The target is translation initiation factor IF-2 subunit beta from the DPANN group: MTDKFNYEKMLDSAYEQLPKRTATDERFELPILDTFPQGSKTIVKNFDTALEKIRRKKEEVIKYLSRELAIPISHDGSRLTLNGKINSRLLNEKFSDYVNSHVLCKECKKPDTNIIEEHGVKVLRCEACGAKSPVR

The starting binder is a nanobody: QVQLVESGGGLVQAGGSLRLSCAASGSSVSIYFMGWYRQAPGKQRELVAAIDRNGITEYADSVKGRFTISRDNAKNTVYLQMNSLKPGDTAVYYCNLLVPVGYRLKDYWGQGTQVTVSS

Predicted complex (target, then binder):
Amino acid sequence: MTDKFNYEKMLDSAYEQLPKRTATDERFELPILDTFPQGSKTIVKNFDTALEKIRRKKEEVIKYLSRELAIPISHDGSRLTLNGKINSRLLNEKFSDYVNSHVLCKECKKPDTNIIEEHGVKVLRCEACGAKSPVR
Amino acid sequence: QVQLVESGGGLVQAGGSLRLSCAASGSSVSIYFMGWYRQAPGKQRELVAAIDRNGITEYADSVKGRFTISRDNAKNTVYLQMNSLKPGDTAVYYCNLLVPVGYRLKDYWGQGTQVTVSS
């Protein structure tokens, strides 16, 4: 009966980071994936552009999205084809989750990161503050 | 930093029409997604209609053909034209904006406007 909403829980301490002499201003905004219906499928035309802003391999992001949306996704050239009717809001919520869990540094919140492998485990490494954190 | 002002609700007889509007202020741009949700007493909030920045719309099955969503980007306003209203459309209608803020999508909600459809 009652609606559930969670819009706090962002008490995550906005801790000032140390050391942060990278001095990068945070002008990053989440790139939005544009969806276009095509019959029973959904087309995304701006996937390549969005990925340039986070510097990740297409295959990794596609694998994540396909799992989270529980649908097959194919990539042909510059566009994604989602094999299902996926509304734009849902797709971008999952993409936002990816960015926050696989791209943003957990300490300084900057997107200047990469995924490296250490001892067979994927690790998110921040180029801005040097922090490392595990990633699945 | 975004304020939403809804208007246009009220009491109407079945078969009638209402036009809801929701004006956003304080938004810098990039209002990606605009929509209307509704919640009747004892029920979960449900999507009624939505429109993205490219004009792609989505409607709940229960309102298709009767409701039309539109947006006026110059006024940062979203509208819901509701025709052929039925008693089952009685609910509080909430305006919703989805805006990228930093690395997250942030929802902004209006206070809600009551729509009551009498038989």
């Amino acid at each position: 009966m009652t609606d559930k909403f969670n819009y706090e829980k962002m008490l995550d301490s906005a801790y000032e980071q140390l050391p942060k002499r990278t001095a990068t201003d945070e002008r990053f905004e989440l790139p939005i994936l544009d969806t276009f219906p095509q019959g029973s499928k959904t087309i995304v035309k701006n996937f390549d552009t969005a990925l340039e802003k986070i510097r990740r391999k297409k295959e990794e992001v596609i694998k994540y999205l396909s799992r989270e949306l529980a649908i097959p996704i194919s990539h042909d050239g510059s566009r994604l084809t989602l094999n299902g009717k996926i509304n734009s809001r849902l797709l971008n919520e999952k993409f936002s989750d990816y960015v926050n869990s696989h791209v943003l540094c957990k300490e300084c919140k900057k997107p200047d990161t990469n995924i490296i492998e250490e001892h067979g485990v994927k690790v998110l490494r921040c180029e801005a503050c040097g922090a490392k954190s595990p990633v699945r | 930093q975004v304020q939403l002002v809804e208007s246009g609700g009220g009491l109407v007889q079945a078969g009638g029409s209402l036009r809801l509007s929701c004006a956003a202020s304080g938004s810098s741009v990039s209002i990606y997604f605009m929509g209307w949700y509704r919640q009747a007493p004892g029920k979960q909030r449900e999507l009624v209609a939505a429109i993205d920045r490219n004009g792609i719309t989505e409607y709940a099955d229960s309102v298709k053909g009767r409701f039309t969503i539109s947006r006026d980007n110059a006024k940062n306003t979203v509208y819901l034209q509701m025709n052929s209203l039925k008693p089952g459309d009685t609910a509080v209608y909430y305006c919703n904006l989805l805006v990228p803020v930093g690395y997250r999508l942030k929802d902004y909600w209006g206070q809600g406007t009551q729509v009551t459809v009498s038989s």

The site combines the target's L30–P37 stretch, where hydrophobic side chains flank acidic D34, with a helical face from S88 to N100 and a hydrophobic patch around F28 and L104. The binder's CDR2 lies along the first stretch, CDR1 meets target I32 and S88, and CDR3 runs across the helix to the patch. Numbering is sequential along each chain, not by an antibody scheme. All structures and outcomes here are computed predictions, not measurements.

## Trial 1: positions 54 and 105

With N54→Y + L105→T, the modelled interface deteriorates sharply, leaving no reliable pose. Binder N54 ordinarily hydrogen-bonds to target D34, while L105 rests against target L30, N92 and E93. Tyrosine may crowd the first site, or the shorter threonine may underfill the second.

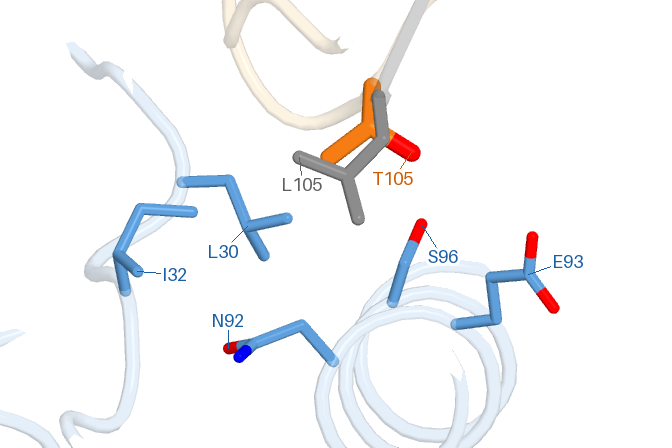
L105→T overlaid on the earlier pose near target L30, N92 and E93, with the old side chain gray, the new one orange and target residues blue. In every panel, a dashed line is a polar contact in that particular model; some don't hold up in repeat predictions, and the text doesn't count them.

## Trial 2: neighbours in CDR1

Y32→N + F33→D is expected to reduce affinity greatly. Binder Y32 covers target I32 and hydrogen-bonds to S88 and N92, whereas F33 only grazes the helix. The variant cannot be placed confidently, so losing both rings appears too costly, at least in this sequence background.

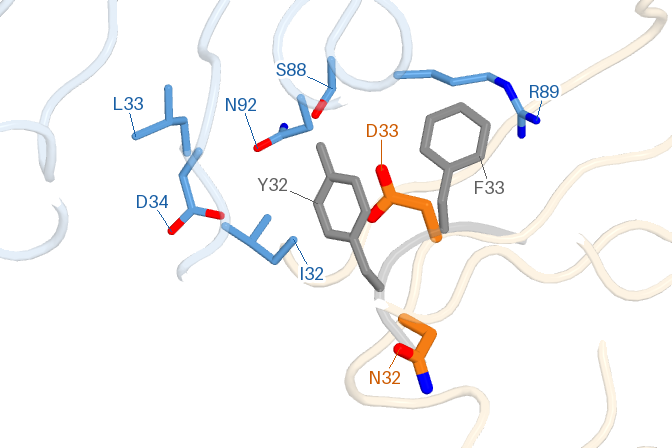
Y32→N + F33→D beside target I32, S88, R89 and N92.

## Trial 3: positions 33 and 53

The modelled interface deteriorates badly under F33→Q + R53→Y. In the running best, R53 forms a salt bridge with target D34, lies against I32 and hydrogen-bonds to its backbone. Tyrosine lacks the charge and flexibility, a plausible reason why no dependable pose emerges, though the glutamine may contribute.

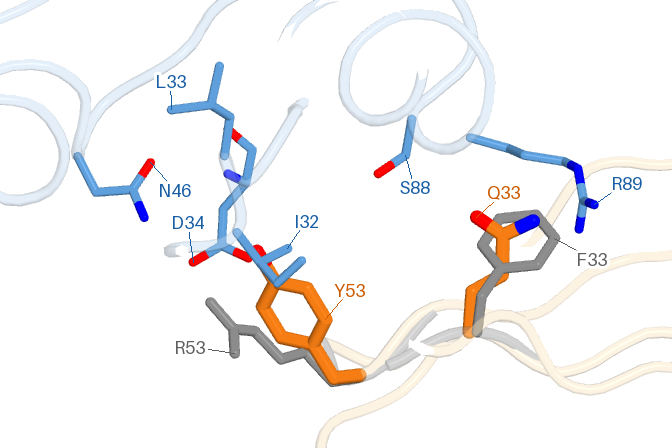
F33→Q + R53→Y with target I32, D34, S88 and R89.

## Trial 4: the CDR3 tip

G102→Y + Y103→N leaves predicted affinity about the same. Originally, binder Y103 covers target F28, L104 and P111. In a shifted pose, the new Y102 takes over F28 and L104, reaches target K109 and keeps the backbone hydrogen bond to L30. Binder N103 hydrogen-bonds to target S96 and N100. One ring seems to stand in for the other, and the starting design remains the running best.

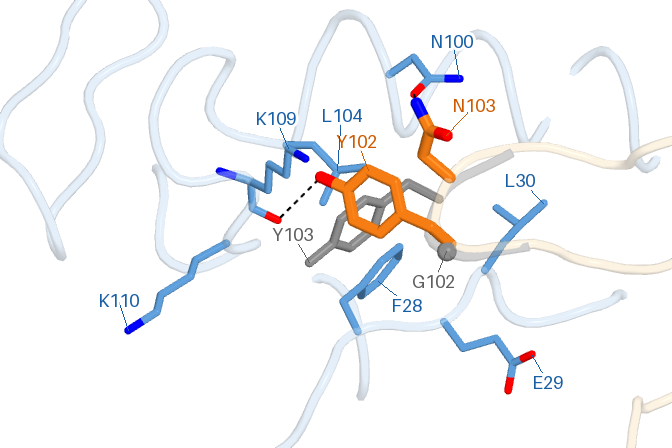
G102→Y + Y103→N among target F28, L30, N100, L104 and K109.

## Trial 5: positions 104 and 105

R104→Y + L105→M is expected to reduce affinity substantially, and the pose becomes uncertain. Binder R104 normally hydrogen-bonds to target N100, next to where L105 meets the helix. A rigid ring may not reproduce arginine's reach, and methionine, though hydrophobic, lacks leucine's branched shape.

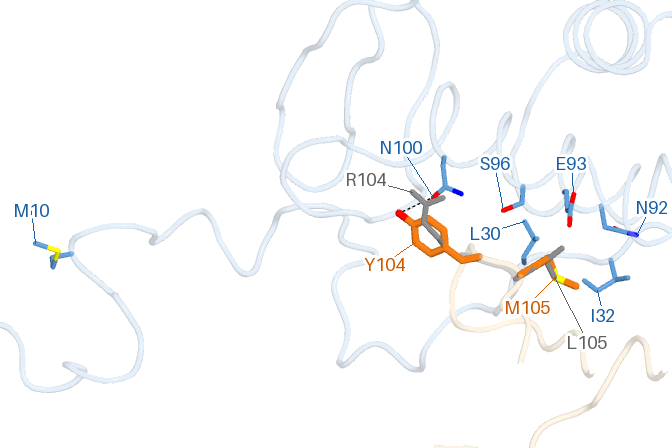
R104→Y + L105→M near target L30, N92, E93 and N100.

## Trial 6: two charged positions

After R53→N + D107→Y, the modelled interface deteriorates severely and has no trustworthy pose. The changes remove the binder's side of two salt bridges, R53 to target D34 and D107 to target R89. Neutral replacements probably suit these charged sites less well, but their effects cannot be separated.

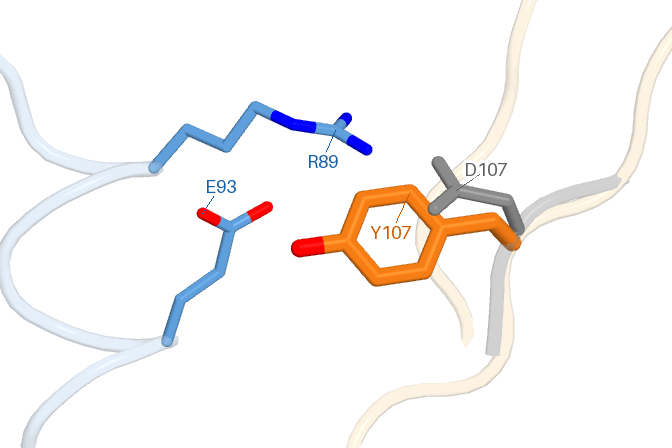
D107→Y beside target R89 and E93.

## Trial 7: positions 32 and 107

Y32→S + D107→W is expected to reduce affinity steeply. Serine is too small to cover target I32 as tyrosine does, and tryptophan puts bulk where a carboxylate paired with target R89. Without a credible pose, either explanation remains an inference.

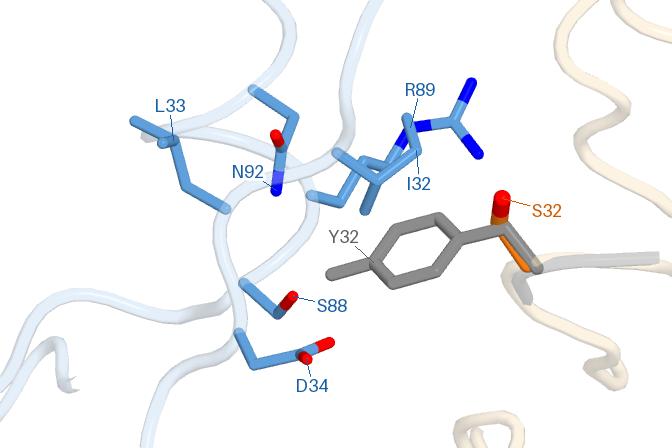
Y32→S near target I32, S88 and N92.

## Trial 8: positions 54 and 58

With N54→Q + E58→T, the modelled interface deteriorates. The longer Q54 still lies against target F36, but trades the hydrogen bond to D34 for one to the backbone of target T35. Binder T58 loses glutamate's faint contact with target N87. Asparagine's length may suit D34 better, although either change could be responsible.

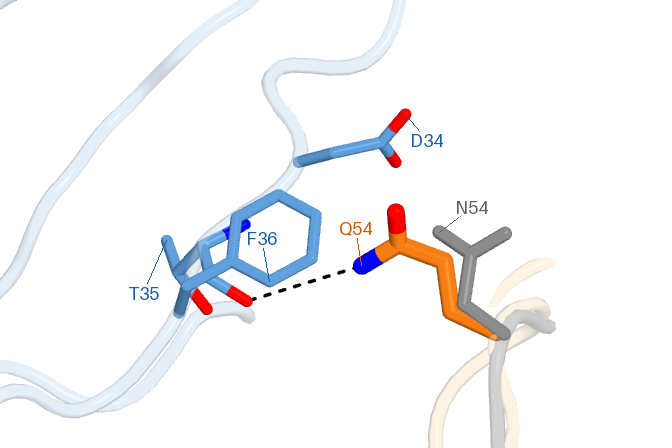
N54→Q with target D34, T35 and F36.

## Trial 9: positions 102 and 103

G102→T + Y103→E makes the modelled interface deteriorate drastically, with no convincing placement. Unlike trial 4, this pair leaves no ring to cover target F28 and L104, and it brings a charge to that hydrophobic patch. The comparison suggests that the loop tip needs an aromatic residue, though branched threonine could also strain the backbone.

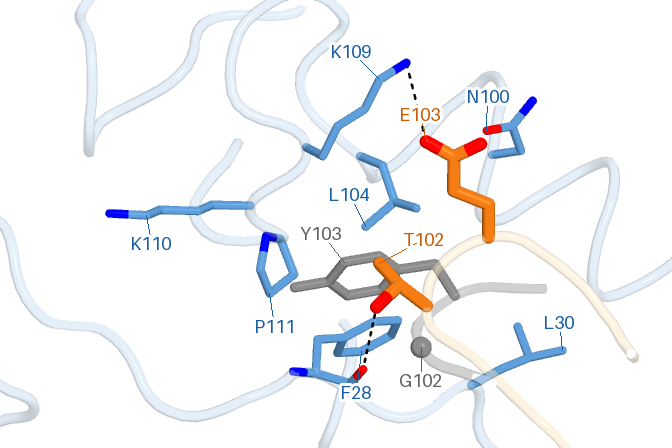
G102→T + Y103→E among target F28, L30, L104 and P111.

## Trial 10: positions 32 and 104

Y32→E + R104→W is expected to reduce affinity by a wide margin. The pose is unresolved, but the old contacts suggest two difficulties: glutamate would put a charge beside hydrophobic target I32, and tryptophan may be too bulky to take over arginine's hydrogen bond to target N100.

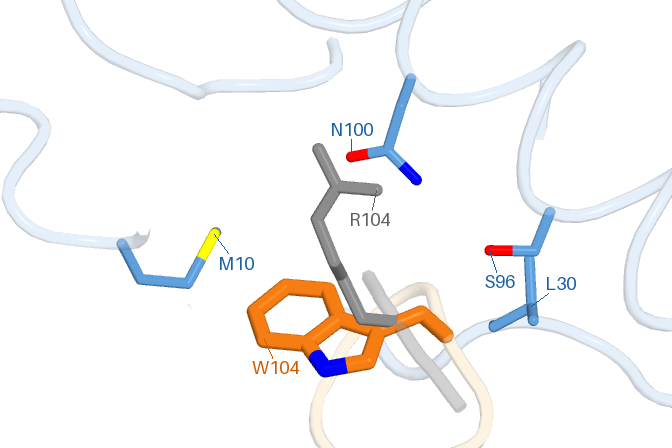
R104→W near target L30, S96 and N100.

## Trial 11: positions 100 and 107

Under P100→Y + D107→Q, the modelled interface deteriorates sharply and loses its defined pose. Binder P100 sits against target I32, where tyrosine may simply be too large. Glutamine can hydrogen-bond but cannot replace the charge that pairs with target R89.

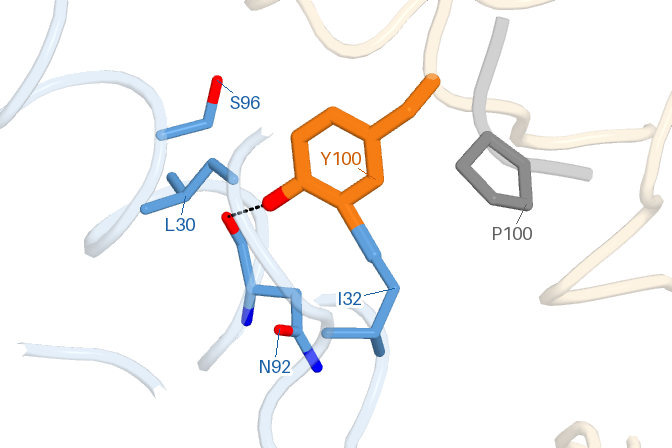
P100→Y beside target L30, I32, N92 and S96.

## Trial 12: positions 30 and 53

S30→T + R53→K is expected to reduce affinity greatly, and yields no reliable pose. Binder S30 only brushes target E29, so suspicion falls on position 53. Lysine keeps the positive charge, which hints that arginine's reach and flat guanidinium group matter beside target I32 and D34.

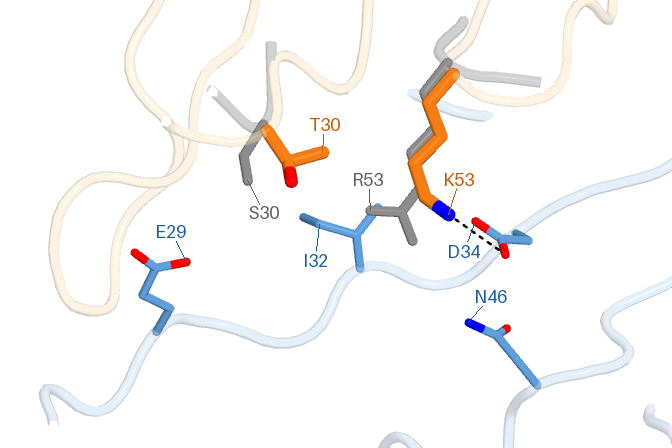
S30→T + R53→K with target E29, I32 and D34.

## Trial 13: positions 33 and 100

With F33→D + P100→V, the modelled interface improves, and both changes enter the running best. Binder V100 contacts target I32 as proline did, while D33 has no persistent partner. Binder Y32 even loses its hydrogen bond to target N92, and R53 its bond to the I32 backbone, so the contacts do not explain the gain. Replacing proline may let CDR3 settle differently.

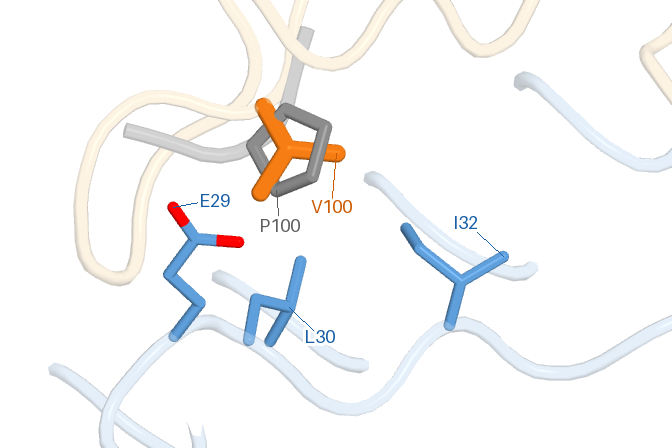
P100→V near target E29, L30 and I32.

## Trial 14: two arginines

On this new background, R53→L + R104→H is expected to reduce affinity severely. In the running best, these arginines form salt bridges with target D34 and D97 respectively. Neither leucine nor a mostly neutral histidine is likely to maintain them, and the variant has no secure placement.

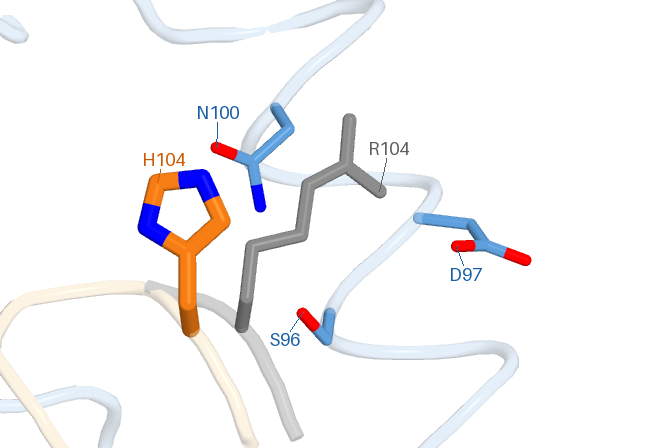
R104→H beside target S96, D97 and N100.

## Trial 15: positions 52 and 54

The modelled interface deteriorates with D52→H + N54→R. Binder R54 replaces the hydrogen bond to target D34 with a salt bridge and still meets F36, while H52, like the aspartate, only skims target S88. The pose shifts, perhaps to accommodate the larger side chains. An added salt bridge does not guarantee a better fit.

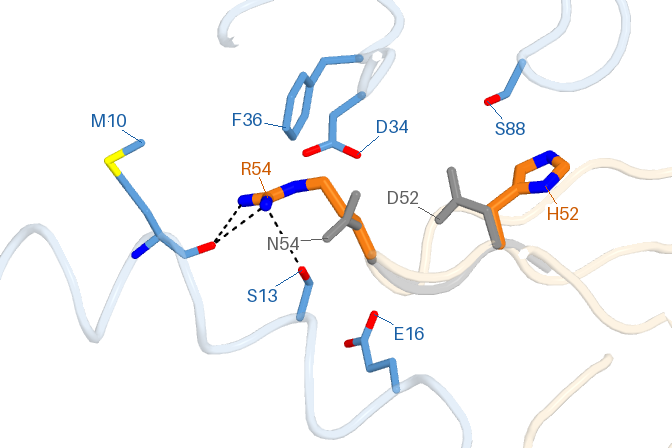
D52→H + N54→R with target D34, F36 and S88.

## Trial 16: positions 30 and 53 again

S30→A + R53→H is expected to reduce affinity steeply, with the pose left in doubt. Alanine gives up little against target E29, but histidine probably cannot span target I32 and D34 as arginine does.

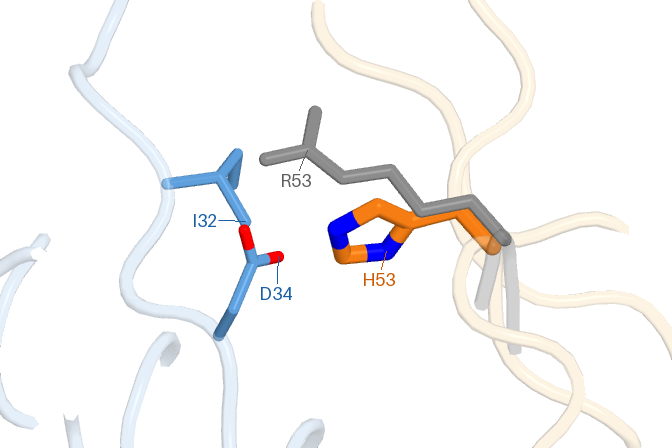
R53→H beside target I32 and D34.

## Trial 17: positions 58 and 96

After E58→Q + N96→T, the modelled interface deteriorates badly and no clear pose remains. In the running best, N96 hydrogen-bonds to target R89 and E58 lightly touches target N87. Threonine may fall short of R89, though losing the charge at position 58 could also matter.

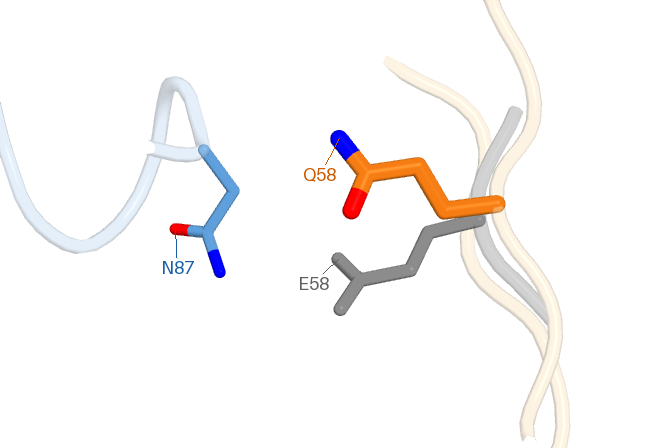
E58→Q next to target N87.

## Trial 18: positions 32 and 99

Y32→N + V99→A is expected to enhance affinity, and both changes are kept. Binder N32 gives up tyrosine's contacts with target I32 and S88, while binder D33 gains a hydrogen bond to S88. Binder position 99 has no lasting contact before or after, so any effect there is presumably indirect. N32 and D33 are the very pair that fared poorly in trial 2. The difference is the binder's A99 and V100, suggesting that CDR3 determines what CDR1 can tolerate.

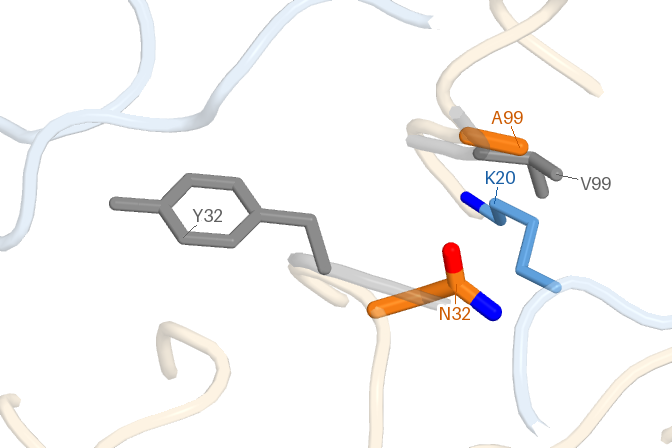
Y32→N + V99→A, with target K20 drawn.

## The resulting design

The overall best carries Y32→N + F33→D + V99→A + P100→V, and its confidently modelled interface improves greatly on the start: QVQLVESGGGLVQAGGSLRLSCAASGSSVSINDMGWYRQAPGKQRELVAAIDRNGITEYADSVKGRFTISRDNAKNTVYLQMNSLKPGDTAVYYCNLLAVVGYRLKDYWGQGTQVTVSS

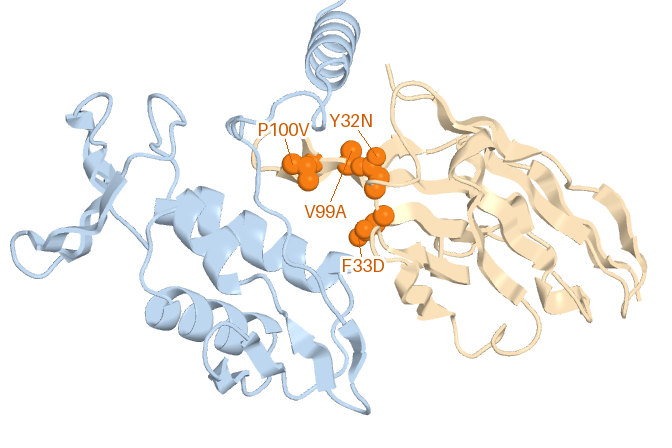
The final complex, with the target pale blue, the binder pale orange and side chains that differ from the start as orange spheres.

## What the target asks of a binder

Along the target's I32–P37 stretch, the predictions favor binder R53 against I32, N54 hydrogen-bonding to D34, and hydrophobic I56 against P37. Every replacement of R53 fares much worse, although always alongside another change. Its salt bridge is absent from the final model, so shape may count as much as charge.

On the helix, they favor polar partners. Target R89 is held by binder D107, N96 and framework Y37, with L98 alongside, while binder D33 and E58 hydrogen-bond to target S88 and N87 respectively. Further along, binder R104 rests against target N100.

Around target L30 and I32, they favor aliphatic side chains such as binder V100 and L105, plus a backbone hydrogen bond from position 102. The target's F28 and L104 patch appears to want a ring, supplied from binder position 103 or 102.

The predictions disfavor pairs of changes that strip that ring, neutralize binder D107, replace R53 or R104, or enlarge N54. The CDR1 rings are dispensable in the final design but not in the starting one, so CDR1 and CDR3 are best judged together.